Mutating a minibinder against the ATP synthase epsilon subunit

The target was the ATP synthase F1 subunit epsilon from Bacteroidota.

Target sequence: MLLEIISPDKIIYSGEVTLVQLPGTKSSFEILKNHAHIISTLKKGTIRLIETGGTEKTFPVDGGLVENENNKIVVLTGGF

Starting binder sequence: DPPVIFIDARSPRELLRRMAELAEAISRRELDRAGVRVELRVPRLGVRGPVQREIFRRRLRLFERFYRAAGLRPDRPLSDYWPQ

Structure prediction before any mutation:
């Protein structure tokens, strides 16, 4: 699945991933391949992802919004 | 008259901040949102450069999708408040 992490001014990350863990406003959650359509707010925390090759990466987020649709994940970061 | 939430902003950054604040309030169930209209009250805002303009449009579109999923009704597509 494709992940993009977008700040107000630029794309911070774009890559193919197998897992994304997000700090949802109420609780942390994960998006895996073929996850249902979801749109949700994020609280301050850490985005954790695993790239298709197995590499793990983390990105800080200070609030935001995420949508997953058809294996395409878009994260809008804080820095509003 | 249906209830209306006004988002009043003087800059693109302030607009995005206020839109994020509303989204968070919705997520925390801090307002009755059934049938609520959203109206943006912004000056004509300029974003320089085609890449930055497209990023701004993508952010507005995602907030609009979030609001509509929550039962709010923007008075018109939020992209209408931004130059094409």
């Amino acid at each position: 699945m494709l992940l993009e992490i977008i700040s107000p001014d630029k794309i911070i990350y774009s890559g193919e991933v197998t897992l994304v863990q997000l700090p949802g406003t109420k609780s942390s959650f994960e998006i895996l391949k073929n996850h249902a359509h979801i749109i949700s707010t994020l609280k301050k925390g850490t985005i954790r992802l695993i790239e298709t090759g197995g590499t793990e990466k983390t990105f800080p987020v200070d609030g935001g919004l995420v949508e997953n649709e058809n294996n395409k994940i878009v994260v809008l970061t804080g820095g509003f | 008259d249906p209830p209306v939430i006004f988002i009043d902003a003087r800059s693109p950054r302030e607009l995005l901040r206020r839109m994020a604040e509303l989204a968070e309030a919705i997520s925390r169930r801090e307002l009755d949102r059934a049938g609520v209209r959203v109206e943006l009250r912004v000056p004509r805002l300029g974003v320089r450069g085609p890449v930055q303009r497209e990023i701004f449009r993508r952010r507005l579109r995602l907030f609009e999708r979030f609001y509509r999923a929550a039962g709010l009704r923007p008075d018109r597509p939020l992209s209408d408040y931004w130059p094409q």

All structures were computer models, and every effect on binding was predicted from them rather than measured.

The first mutant was Ala23→Glu + Arg29→Phe. In the binder's first helix, Ala23 grazed target Thr41, while the loop residue Arg29 lay near the similarly charged target Lys26. Predicted binding was far worse than that of the starting design, which remained the current lead. No reliable pose emerged. Glutamate may have been too large for the space around Ala23, although the two effects could not be separated.

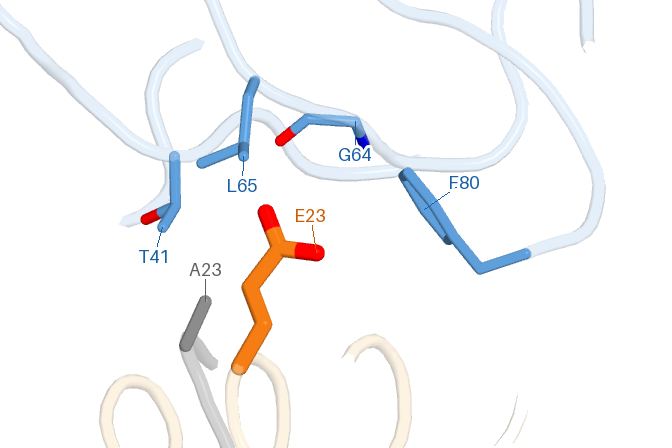
Ala23→Glu, with the old side chain gray, the new one orange, and target Thr41, Gly64, Leu65 and Phe80 blue. Here and below, any dashes link polar atoms that lie close in one sampled model; the text counts only contacts that most of the models share.

Arg65→Lys changed a second-helix residue that formed salt bridges with target Glu67 and Glu69. With this mutation, the complex was expected to be about as stable as before, and the lead was unchanged. Lysine kept both bridges, suggesting that either positive side chain suited this acidic patch. Binder Arg13 also gained a bridge to target Asp9.

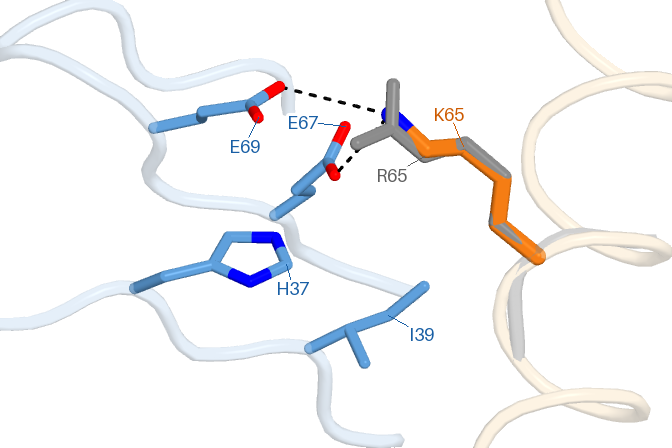
Arg65→Lys beside target His37, Ile39, Glu67 and Glu69.

Arg13→Asn replaced a first-helix residue that hydrogen-bonded to the backbone of target Gly79. Once it was made, the modelled interaction was essentially preserved, and the lead stood. Asparagine made no lasting target contact, so the original hydrogen bond probably contributed little.

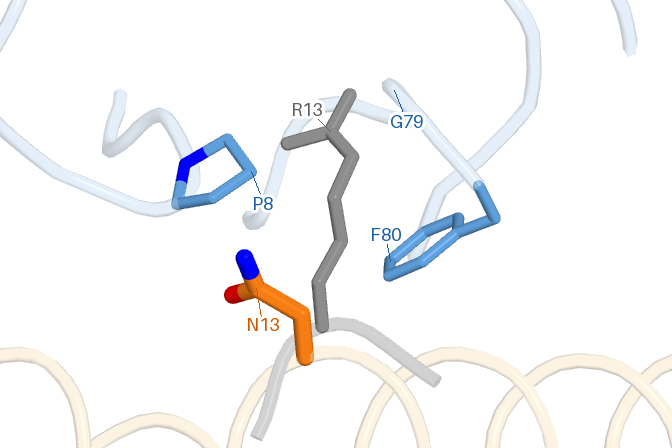
Arg13→Asn near target Pro8, Gly79 and Phe80.

Next came Arg28→Gly + Arg58→Asn + Arg59→Trp + Arg65→Met. Arg28 brushed target Thr25, Arg58 paired with target Glu4, and Arg65 bridged to the acidic patch. Arg59, in the second helix, hydrogen-bonded to the target backbone at Ile6, Ser7 and Thr77 and rested against Pro8, Leu76 and Phe80. Computed binding fell far below that of the current lead. The mutant could not be placed with confidence; lost charge pairing, a bulky tryptophan and a helix-loosening glycine were all plausible causes.

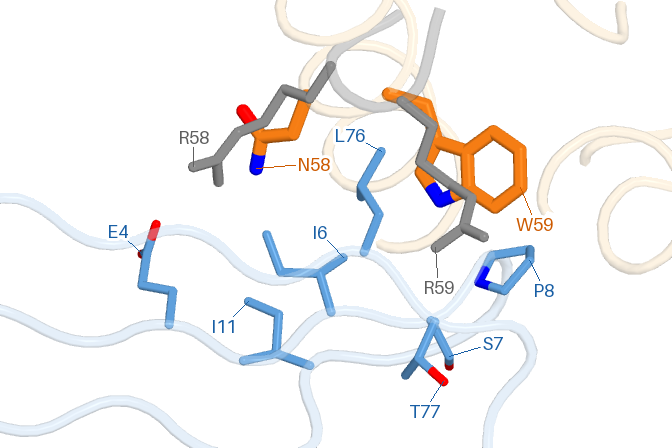
Arg59→Trp and Arg58→Asn with target Glu4, Ile6, Pro8 and Leu76.

Arg13→Ser + Leu62→Tyr altered the partner of target Gly79 and a second-helix leucine nestled among target Ile39, Leu65, Glu67 and Leu76. The resulting complex was predicted to be much less stable. It had no dependable pose. Since position 13 had already tolerated a small polar residue, the likelier cause was a tyrosine too large for this mostly nonpolar site.

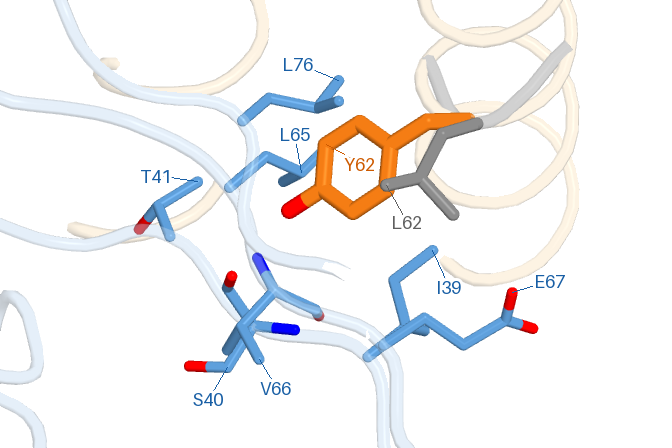
Leu62→Tyr laid onto the earlier design's pose, among target Ile39, Leu65, Glu67 and Leu76.

In Arg13→Ala + Ala20→Thr + Arg59→Lys + Ala69→Glu, both arginines had bonded to the target backbone, Ala20 had lain against target Phe80, and Ala69 had skimmed target Ile39. These mutations severely undermined the predicted interaction. With no trustworthy pose, the loss could not be traced to any one of them.

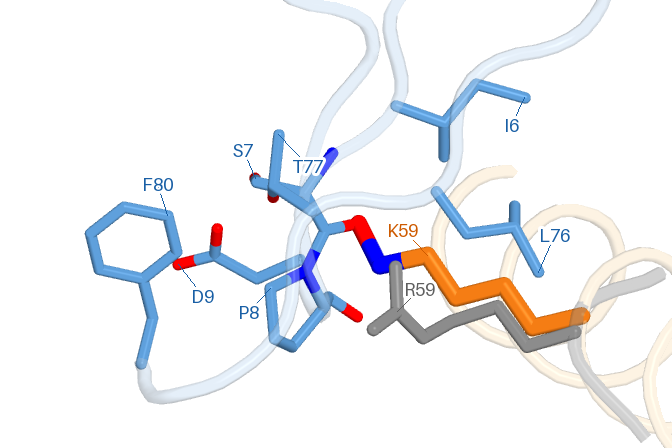
Arg59→Lys with target Ile6, Ser7, Pro8, Leu76 and Thr77.

Leu16→Ile + Gln52→His + Arg59→Val + Phe63→Leu again changed the backbone-bonding Arg59. Leu16 and Gln52 lightly touched target Phe80 and Asp9, respectively, and Phe63 pressed against target Leu65 and Phe80. Binding was predicted to be far poorer than the lead's. No clear pose was found. Isoleucine and valine branch close to the backbone and may have weakened the helices, while losing the aromatic ring may have cost packing.

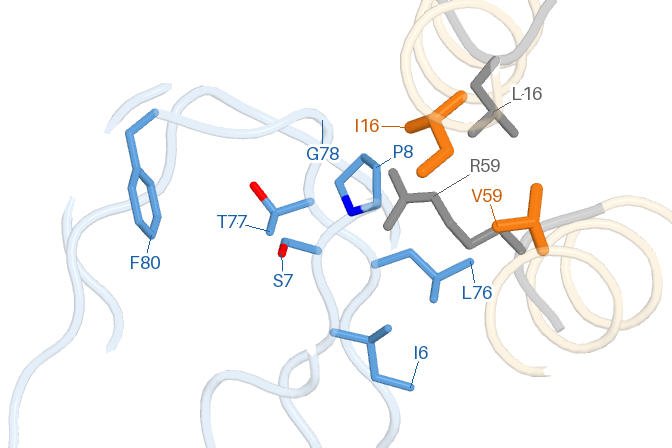
Arg59→Val and Leu16→Ile near target Pro8, Leu76 and Phe80.

Glu24→Gln neutralized a first-helix residue that only just reached target Thr41. With glutamine there, the complex was expected to be more stable, and this mutant became the current lead. Gln24 hydrogen-bonded to target Thr25 and the backbone of target Leu42. An amide can donate hydrogen bonds as well as accept them, whereas a carboxylate only accepts, which probably explained the gain.

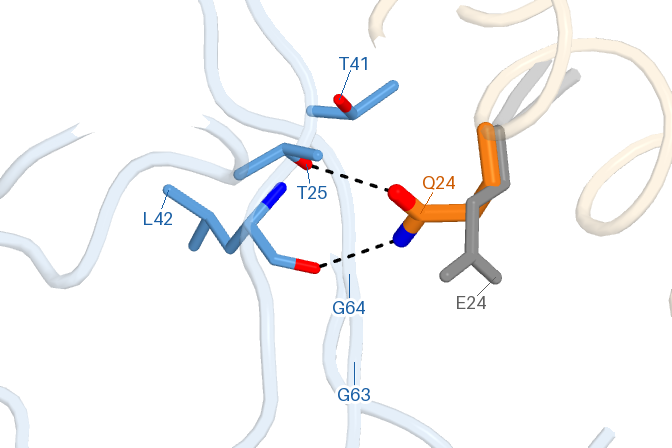
Glu24→Gln beside target Thr25, Thr41 and Leu42.

Ile55→His + Phe63→Ile changed two nonpolar residues of the second helix. Ile55 lay against target Ile6, Pro8, Asp9 and Lys10, and Phe63 against target Leu65 and Phe80. Once both were replaced, the computed interaction was greatly weakened. The pose was uncertain, but a more polar residue at 55 or a smaller, branched one at 63 could have spoiled the hydrophobic fit.

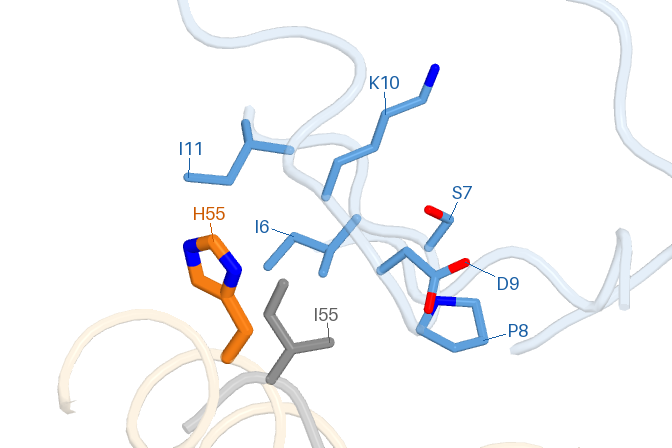
Ile55→His with target Ile6, Pro8, Asp9 and Lys10.

Arg13→Leu + Arg58→Met exchanged two charges for nonpolar side chains. In the current lead, Arg13 only grazed target Gly79 and Phe80, and Arg58 bridged to target Glu4. Predicted binding was far worse than the lead's. No reliable pose resulted, and the old contacts alone did not explain so large a drop.

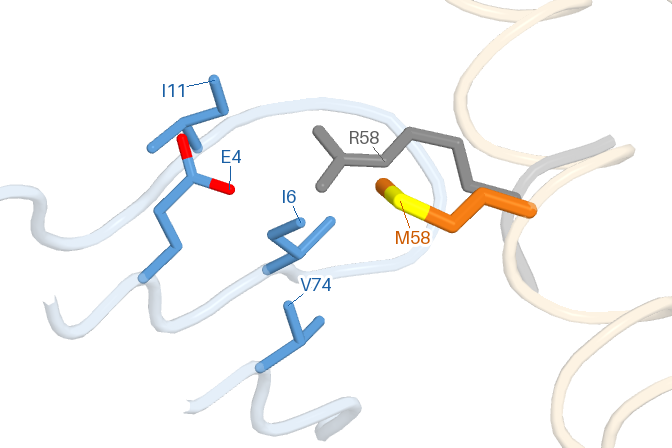
Arg58→Met near target Glu4, Ile6, Ile11 and Val74.

The next mutant was Arg13→Asn + Arg17→Ala + Arg59→Ala + Pro74→Leu. Arg13 brushed the target's C-terminus, Arg17 leaned on target Phe80, and the loop residue Pro74 had no regular partner. Arg59 bonded to the target backbone at Ile6 and Thr77 and contacted Pro8 and Leu76. With all four mutations, the complex was predicted to be more stable, and they were carried forward.

Ala17 still met target Phe80 and Ala59 target Leu76, while Asn13 skimmed target Pro8 and Leu74 remained unengaged. Binder Leu16 gained packing against target Pro8, as did Phe63 against target Leu76, although binder Ile55 and Leu62 lost some contacts. Removing long arginines may have let the nonpolar surfaces settle together, but no single mutation could be credited.

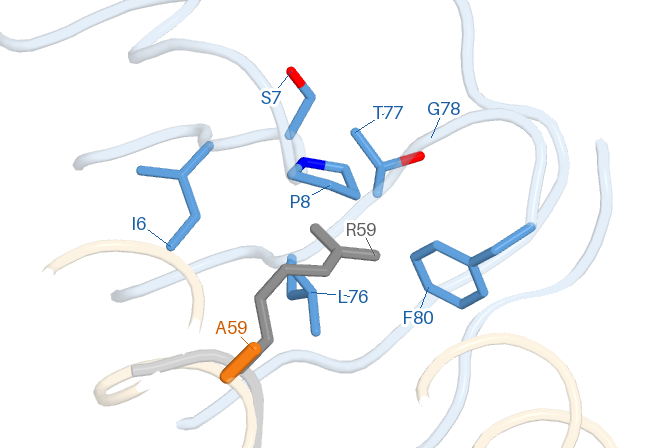
Arg59→Ala with target Ile6, Pro8, Leu76, Thr77 and Phe80.

Arg33→Pro + Trp82→Tyr changed two loop residues, neither in steady contact with the target. Once these mutations were made, the modelled interaction was strengthened, and the mutant became the current lead. The new residues likewise stayed off the target, although binder Gln52 now packed against target Asp9. The contacts offered little explanation; an indirect effect on the binder's shape or rigidity was possible.

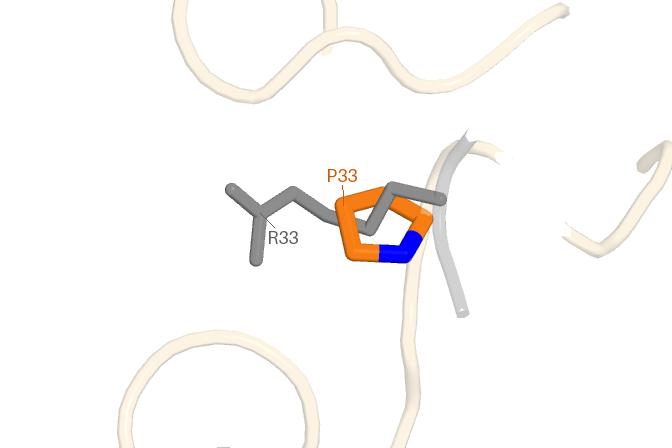
Arg33→Pro, with no target residue close enough to be drawn.

Ala23→Leu enlarged the first-helix residue that lightly touched target Thr41. Binding was computed to be far worse than that of the current lead. Leucine merely grazed target Leu65. Binder Leu62 gained contact with target Leu76, but Gln24 lost its bonds to target Thr25 and Leu42, and Ala17 left target Phe80. The extra bulk probably displaced the first helix.

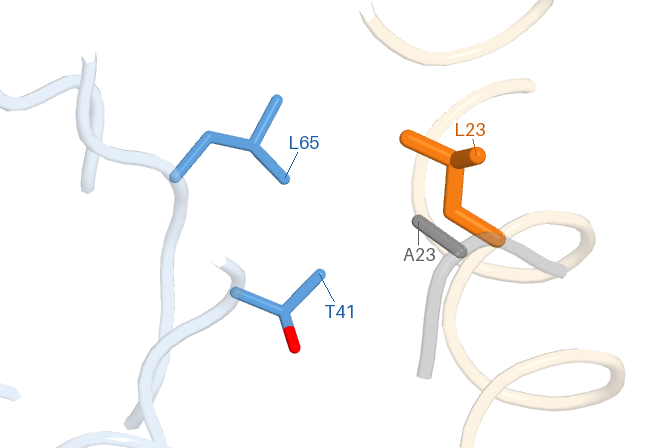
Ala23→Leu beside target Thr41 and Leu65.

Leu62→Phe placed an aromatic ring where leucine had rested on target Leu65 and Glu67. With this mutation, the complex was expected to be much less stable. The ring reached target Ile39, Leu65, Val66, Glu67, Val74 and Leu76, but binder Gln52 lost both its packing and its backbone hydrogen bond at target Asp9. Wider local contact apparently came at the cost of seating the rest of the helix.

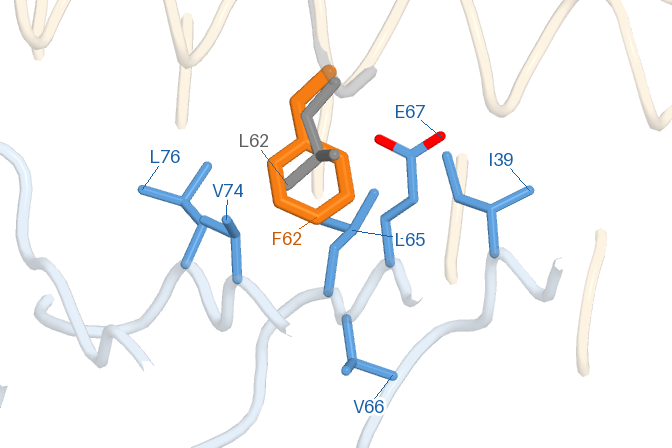
Leu62→Phe among target Ile39, Leu65, Val66, Glu67, Val74 and Leu76.

In Asp8→Glu + Ala17→Arg + Gln52→Asp + Arg58→Ala, the strand residue Asp8 had no steady partner, while the other three had engaged target Phe80, Asp9 and Glu4, respectively. Together the mutations badly undermined the predicted interaction. The binder adopted a different pose, with Arg17 bridging to target Glu69, Ala58 brushing target Thr41, and Glu8 and Asp52 unengaged. Repulsion between Asp52 and target Asp9 may have helped to disfavor the former arrangement.

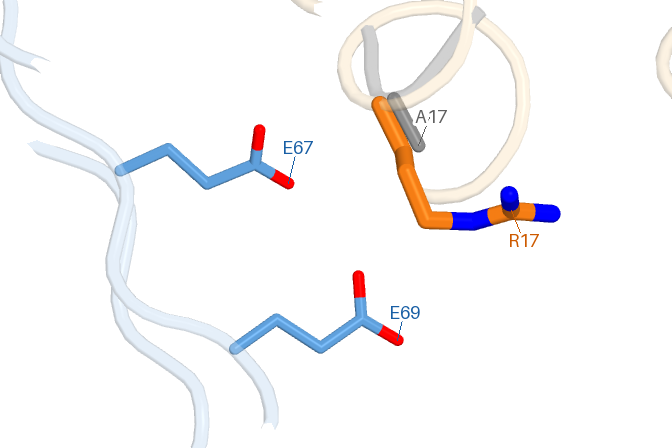
Ala17→Arg near target Glu67 and Glu69, with the old binder laid onto the new pose.

Arg58→Gln removed the second-helix charge that paired with target Glu4. Predicted binding was on par with that of the current lead, which was retained. Glutamine lay against target Ile6 instead, suggesting that the salt bridge was dispensable or that the new packing compensated for it.

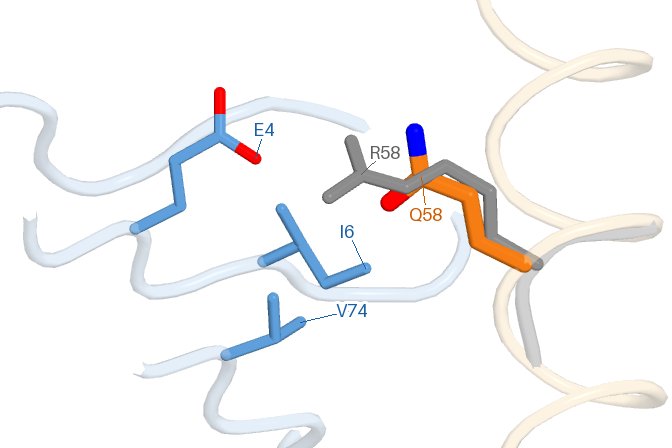
Arg58→Gln with target Glu4, Ile6 and Val74.

Arg65→Trp + Ala69→Leu replaced the arginine bridging target Glu67 and Glu69 and the alanine skimming target Ile39. Given these mutations, the complex was computed to be less stable. Both new side chains only brushed target Ile39, and binder Phe66 lost contact with target Ser40. The mutant seemed to have given up its salt bridges for little hydrophobic packing in return.

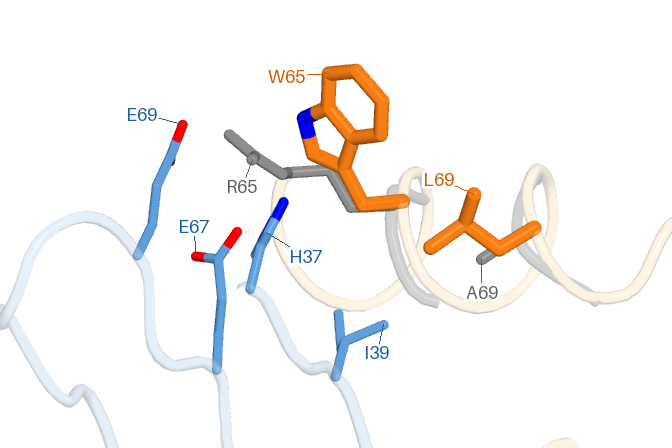
Arg65→Trp and Ala69→Leu near target His37, Ile39, Glu67 and Glu69.

Ala23→Asp + Gln52→Met changed the alanine beside target Thr41 and the glutamine that lay against target Asp9 and bonded to its backbone. Once they were made, the modelled interaction was sharply weakened. No convincing pose remained. Methionine could not supply the amide's hydrogen bond, and aspartate, like glutamate and leucine, may have crowded position 23.

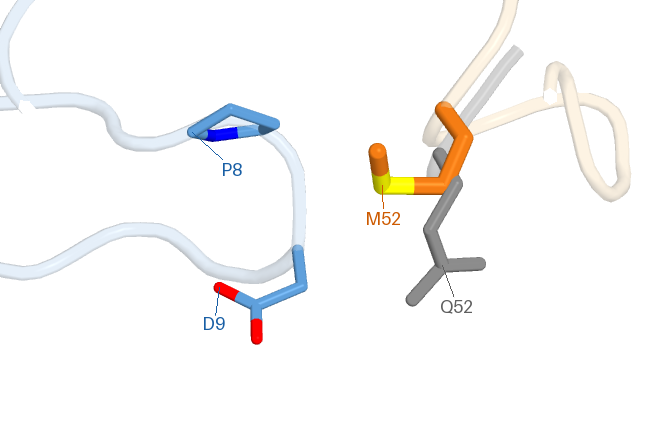
Gln52→Met beside target Pro8 and Asp9.

Ala20→Pro altered a first-helix residue resting on target Phe80. Binding was predicted to be far worse than the lead's. Proline kept that contact and the second helix gained others, but binder Leu16, Ala17 and Gln52 lost their packing against target Pro8, Phe80 and Asp9, respectively. Proline lacks the backbone hydrogen needed for helical bonding and probably distorted the first helix.

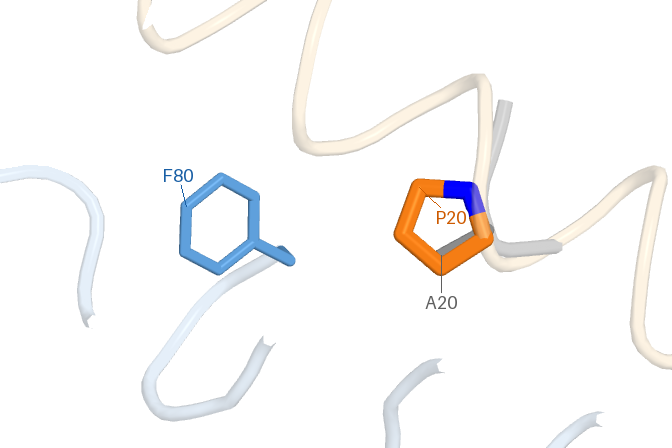
Ala20→Pro against target Phe80.

The best design overall was the lead reached with Arg33→Pro + Trp82→Tyr, which also carried Glu24→Gln and Arg13→Asn + Arg17→Ala + Arg59→Ala + Pro74→Leu. Its interface was modelled with confidence, and its predicted binding was far better than that of the starting design.

Final binder sequence: DPPVIFIDARSPNELLARMAELAQAISRRELDPAGVRVELRVPRLGVRGPVQREIFRRALRLFERFYRAAGLRLDRPLSDYYPQ

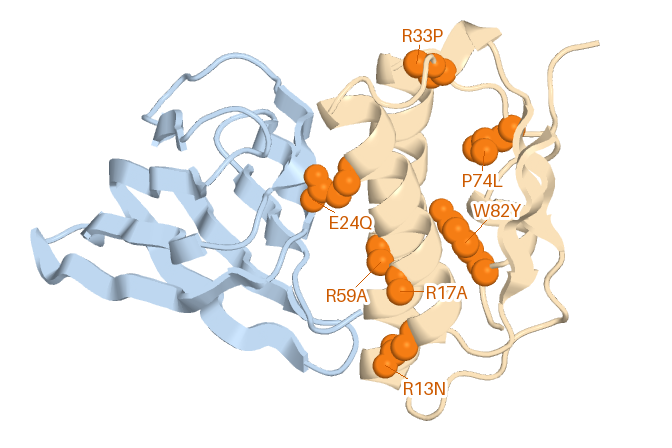
The whole final complex, with the target pale blue, the binder pale orange, and side chains that differ from the start as orange spheres.

The predictions favored a closely fitted nonpolar face spread over two helices. On the first, Leu16, Ala17 and Ala20 covered target Phe80. On the second, Ile55 met target Pro8, while Ala59, Leu62, Phe63 and Phe66 covered the target surface around Ile39, Leu65 and Leu76. Alanine sufficed at 17 and 59, although it was introduced only alongside other mutations.

Around this core, the favored polar residues were glutamine at 24, bonding to target Thr25, Thr41 and Leu42, and arginine or lysine at 65, facing target Glu67 and Glu69. Binder Ser27 and Gln52 supplied further hydrogen bonds, to target Thr41 and Asp9, but were never tested alone, and position 58 accepted arginine or glutamine.

The predictions argued against residues larger than alanine at 23, aromatic rings at 62 and proline at 20. Less certainly, because the evidence came from combined mutations, they also disfavored replacing Ile55 or Phe63 and removing the positive charge at 65.